A phenylalanine on a helix is the only aromatic residue at this site on the ribosomal processing cysteine protease Prp from Tissierellia bacterium. The binder is a 113-residue nanobody, numbered sequentially rather than by an antibody scheme. All structures and binding outcomes here are computed, and none has been measured.

Target sequence: MIKVVFEQEDDYILAFSSKGHAGLAAEGEDIVCAAVSALLFSVVNTLDHYRAMIDLRMSDKGYLRCEIKEGHRDKEIQAILQVAKVGIDSIVQEYSQYISVVVIDRRIMSC

Starting nanobody: DVQLQASGGGSVQAGGSLRLSCVASQNIFSAAMMGWYRQVPGSQRERVALILLRFTDYAGSVEGRFTISRDNAKNSIYLQMNNLKPEDSAVYYCRAISLGSYWGQGTQVTVSS

Mutations are always in the nanobody. Each variant is built on and compared with the baseline, the best design so far, beginning with the starting nanobody.

## Variant 1: I51F/D57E

Under I51F/D57E, both in CDR2, predicted binding is worse. The pair adds an aromatic ring and lengthens an acidic side chain. Neither the start nor this variant docks reliably, so contacts cannot explain the drop.

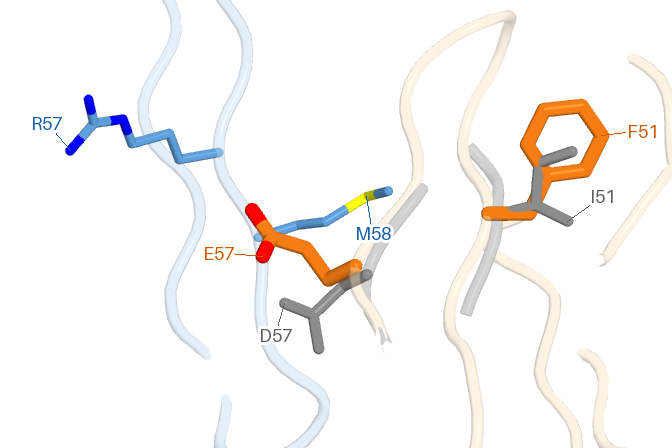
I51F/D57E with target R57 and M58, showing old side chains in gray, new ones in orange and target residues in blue. The close-ups each come from a single predicted structure, whose polar contacts are dashed; the text goes by what most predictions agree on, which may be fewer bonds.

## Variant 2: R54K/I97L

For predicted binding, R54K/I97L is harmful. Both swaps are conservative, keeping a positive charge in CDR2 and a hydrophobic side chain in CDR3. The placement remains uncertain and offers no explanation.

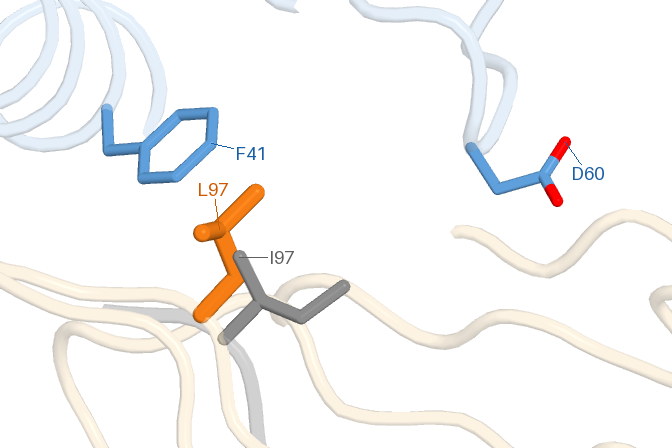
I97L with target F41 and D60.

## Variant 3: S30G/A31I

After S30G/A31I in CDR1, the nanobody is expected to hold the target about as tightly as the baseline does. Removing one side chain and enlarging its neighbor leaves the binding mode unresolved.

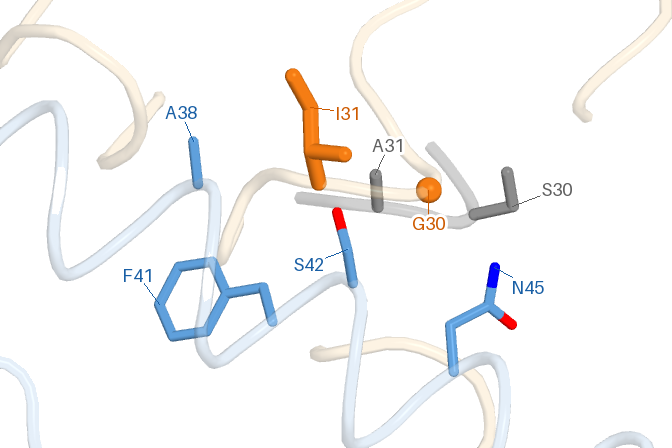
S30G/A31I with target A38, F41, S42 and N45.

## Variant 4: F55D/I97F

The F55D/I97F variant is predicted to bind worse. CDR2 trades a ring for a charge while CDR3 gains a ring, with no dependable contacts to interpret. The start remains the baseline.

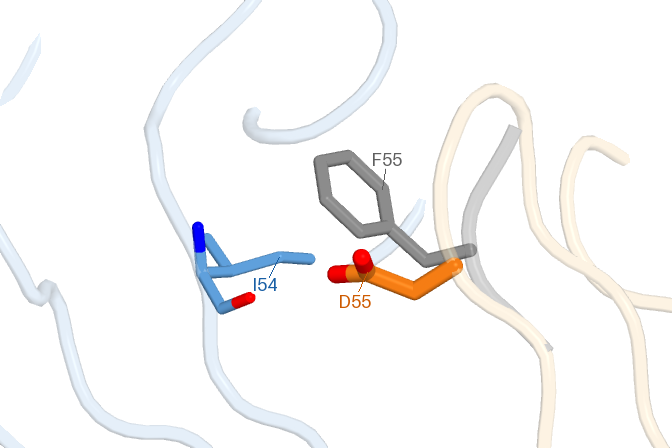
F55D with target I54, the old binder laid onto the new pose.

## Variant 5: A31N/D57E

Under A31N/D57E, predicted binding is better, and a well-defined complex appears. N31 in CDR1 grazes target F41, S42 and N45 on the helix, while E57 in CDR2 rests against target M58 on a strand.

The longer side chains may help the two loops span the site, but neither mutation is tested alone, and D57E also appears in the unsuccessful variant 1. Both carry forward in the new baseline.

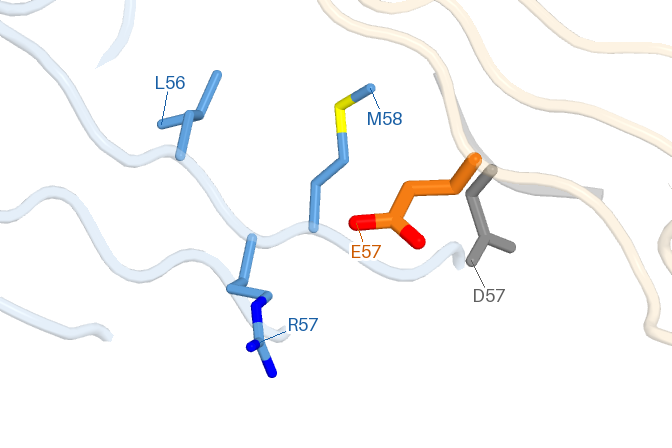
D57E with target L56, R57 and M58.

## Variant 6: M33F

For predicted binding, M33F is very harmful. M33 in CDR1 lies against target F41 and M58, and with phenylalanine there the model no longer places the nanobody reliably. A flexible methionine probably fits between helix and strand better than a rigid ring.

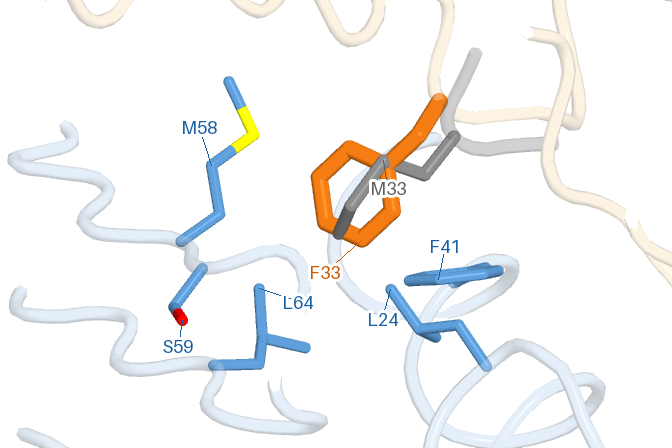
M33F with target F41, M58, S59 and L64.

## Variant 7: I51Y

After I51Y, the modelled hold on the target is looser than the baseline's. I51 in CDR2 only brushes target M58, yet tyrosine leaves the docking uncertain. Both variants with a ring here fare worse, so the extra bulk may disturb the loop itself.

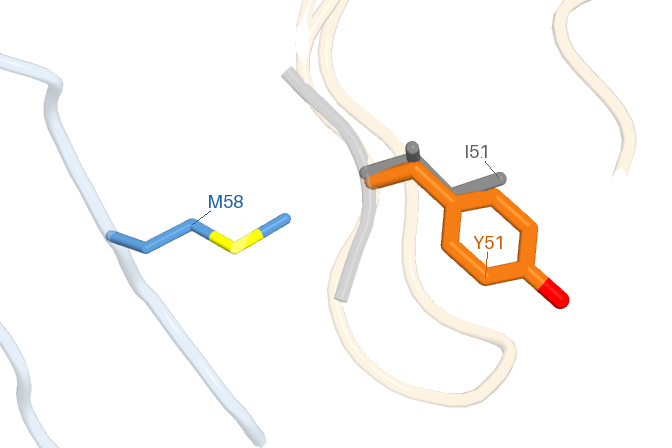
I51Y with target M58.

## Variant 8: S30G/F55Y

The S30G/F55Y variant is expected to bind worse. In the baseline, S30 in CDR1 skims target N45, and F55 in CDR2 leans on target I54 and L56. The variant has no dependable placement. A hydroxyl may suit that hydrophobic patch poorly, or glycine may loosen CDR1.

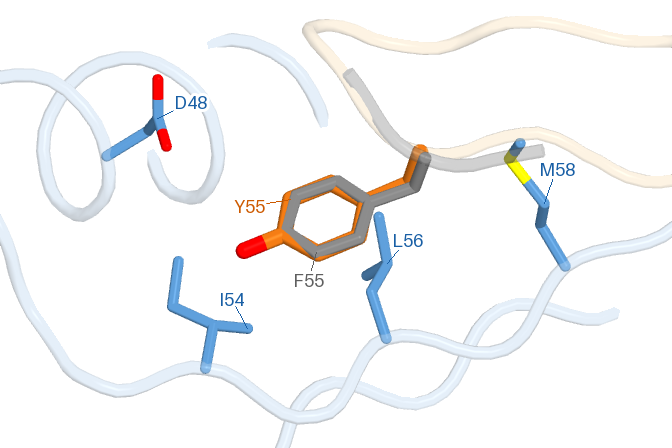
F55Y with target D48, I54, L56 and M58.

## Variant 9: L50I/R95I

Under L50I/R95I, predicted binding is far worse, and the defined complex is lost. L50 in CDR2 lies along target M58, S59 and D60, while R95 in CDR3 just reaches target D60. The pair changes the branching of one side chain and removes a positive charge beside an acid, and either could be responsible.

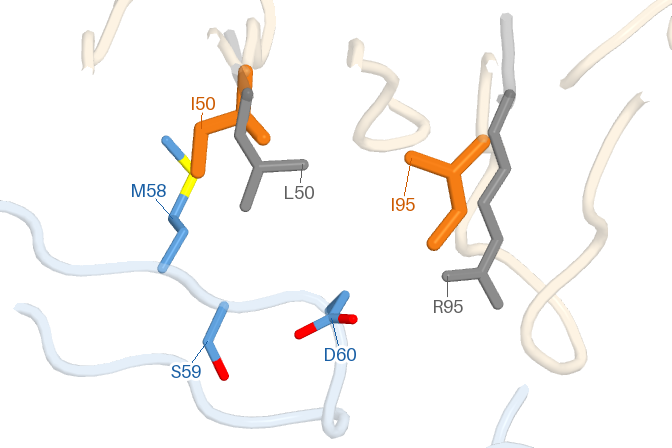
L50I/R95I with target M58, S59 and D60.

## Variant 10: N31L/M34F

For predicted binding, N31L/M34F in CDR1 is inconsequential. L31 sits more firmly against target F41 and S42 than N31 does but no longer reaches target N45. Position 34 makes no consistent contact with either side chain. The baseline keeps N31 and M34.

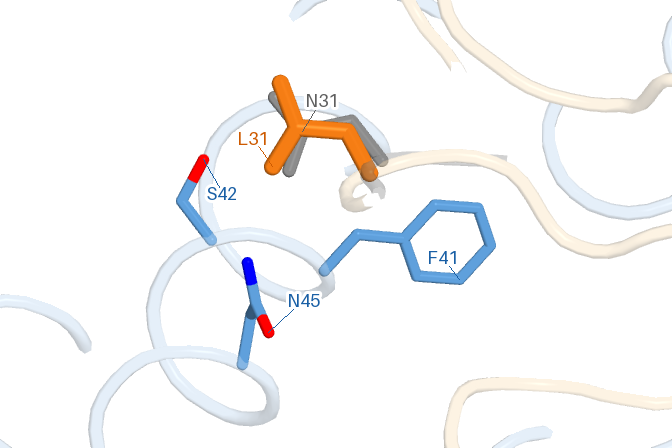
N31L with target F41, S42 and N45.

## Variant 11: L53A/L99A

After L53A/L99A, the nanobody is predicted to hold the target far more tightly than the baseline does. In CDR2, L53 contacts target V44, N45 and D48, whereas A53 keeps only the last. In CDR3, L99 grazes target A34 and A38, whereas A99 settles against target A34.

Nearby, the nanobody's L52 gains contact with target V44 and its F55 with target D48, although its R54 comes close to the similarly charged target R51. Smaller side chains plausibly let the loops seat closer to the helix. The two alanines share the credit, and both join the baseline.

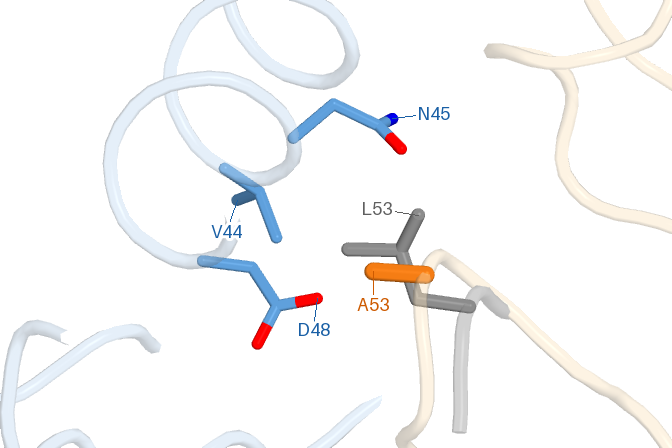
L53A with target V44, N45 and D48.

## Variant 12: R95H

The R95H variant is predicted to bind worse. R95 in CDR3 now forms a salt bridge with target D60, which the shorter, mostly neutral histidine does not replace. The nanobody also loses hydrogen bonds from framework Y37 to target D60 and from E57 to the backbone of target M58, along with L50's contact with target D60.

N31 gains contacts with target F41 and S42, but these apparently do not compensate. Arginine seems to anchor this end of the interface.

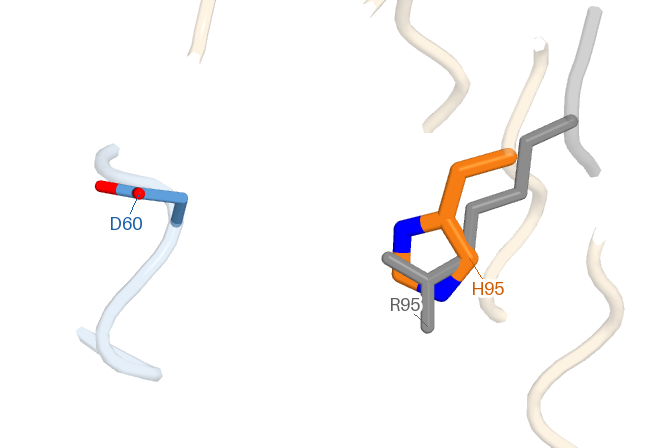
R95H with target D60.

## Variant 13: S98F

Under S98F, predicted binding is better. S98 in CDR3 makes only glancing contact with target S37 and F41, while F98 lies against target A38 and F41. The ring probably covers hydrophobic helix surface that serine leaves open. S98F joins the baseline.

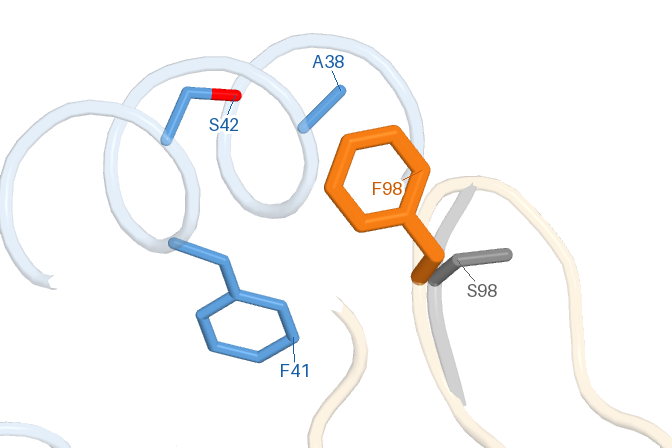
S98F with target A38, F41 and S42.

## Variant 14: M33F

For predicted binding, M33F is harmful on this baseline too, though less so than before. F33 keeps the methionine's contacts with target F41 and M58, and the nanobody's I97 gains contact with target F41. However, target D60 loses both its hydrogen bond from Y37 and its salt bridge from R95. The ring may fit only by displacing these polar partners.

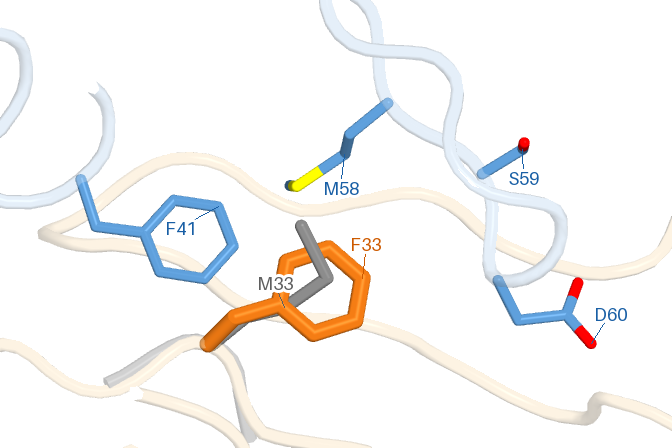
M33F with target F41, M58, S59 and D60.

## Variant 15: R54Y

After R54Y, the modelled hold on the target is far looser than the baseline's. R54 in CDR2 forms a salt bridge with target D48 despite lying near target R51. Y54 instead contacts target D48, H49 and R51, with a backbone hydrogen bond to the aspartate.

The nanobody shifts, gaining backbone-mediated bonds from R47 to target M58 and from A53 to target D48. It loses N31's contacts with target N45 and Y37's bond to target D60. The salt bridge and original seating appear to outweigh any relief of charge repulsion.

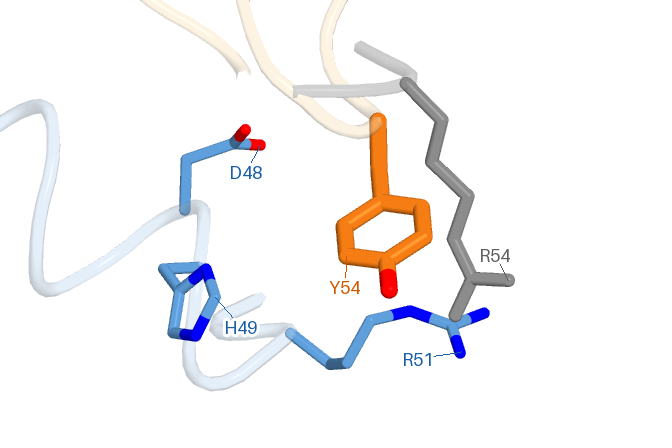
R54Y with target D48, H49 and R51, the old binder laid onto the new pose.

## Variant 16: L52S

The L52S variant is expected to bind far worse. L52 in CDR2 nestles among target F41, V44, L56 and M58, and with serine the docking becomes unreliable. A small polar side chain probably leaves this hydrophobic center unfilled.

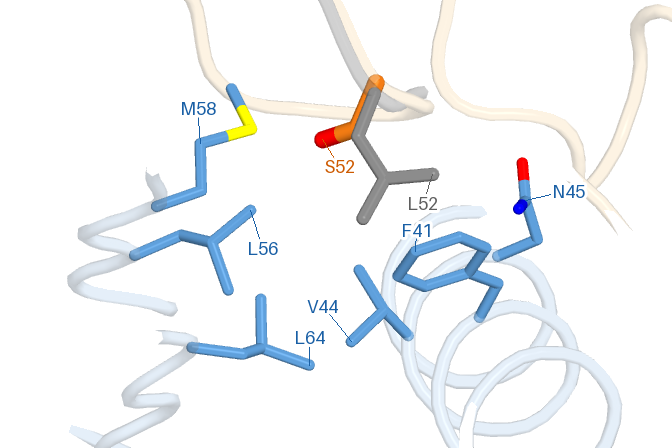
L52S with target F41, V44, L56 and M58, the variant laid onto the earlier design's pose.

## Variant 17: F55D/A99M

Under F55D/A99M, predicted binding is far worse, with no trustworthy placement. In the baseline, F55 in CDR2 covers target D48, I54 and L56, and A99 in CDR3 meets target A34. Aspartate would put a negative charge beside an acid and two hydrophobic residues, while methionine may crowd the helix. Their effects cannot be separated.

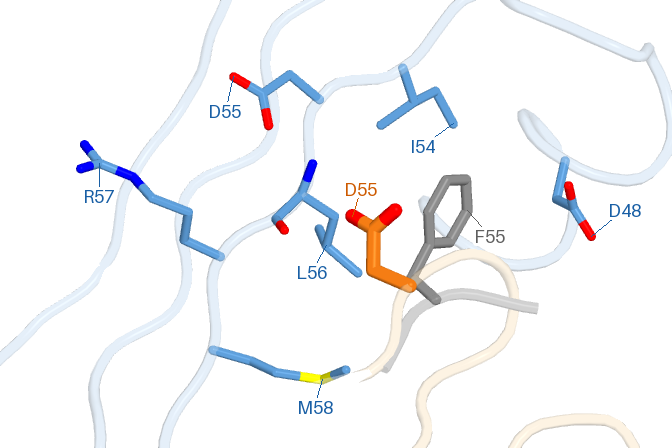
F55D with target D48, I54 and L56, the variant laid onto the earlier design's pose.

## What the target wants

The best design is variant 13, carrying A31N/L53A/D57E/S98F/L99A. It has a confidently modelled interface and is predicted to bind far better than the start.

Final nanobody: DVQLQASGGGSVQAGGSLRLSCVASQNIFSNAMMGWYRQVPGSQRERVALILARFTEYAGSVEGRFTISRDNAKNSIYLQMNNLKPEDSAVYYCRAIFAGSYWGQGTQVTVSS

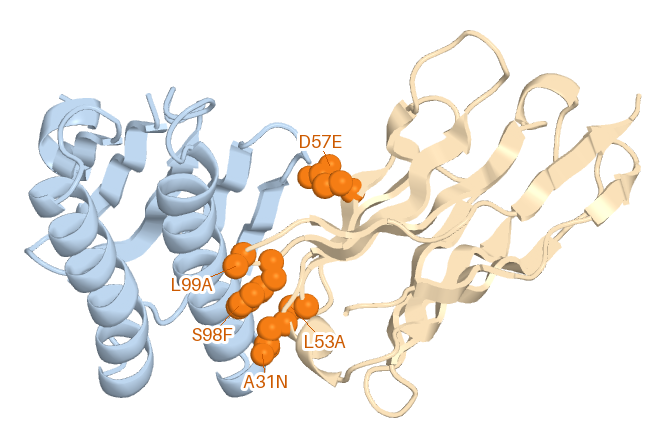
The final complex, with the target in pale blue, the binder in pale orange and side chains that differ from the start as orange spheres.

The predictions favor a hydrophobic center, with leucine at nanobody position 52 and methionine at 33 against target F41 and M58. Phenylalanine at 98 extends this surface along the helix. L50 and F55 cover the strand side, though they are changed only alongside other mutations.

Flanking that center, they favor arginine at 54 for target D48 and at 95 for target D60, supported by framework Y37. Alanines at 53 and 99 are favored as a pair, as are N31 and E57, which hydrogen-bond with target N45 and M58 respectively.

The predictions argue against rings at 33 or 51, a small polar residue at 52, and replacing either arginine with a neutral ring. They also caution against making position 55 more polar, and against gaining local contacts at the cost of the bonds to target D60.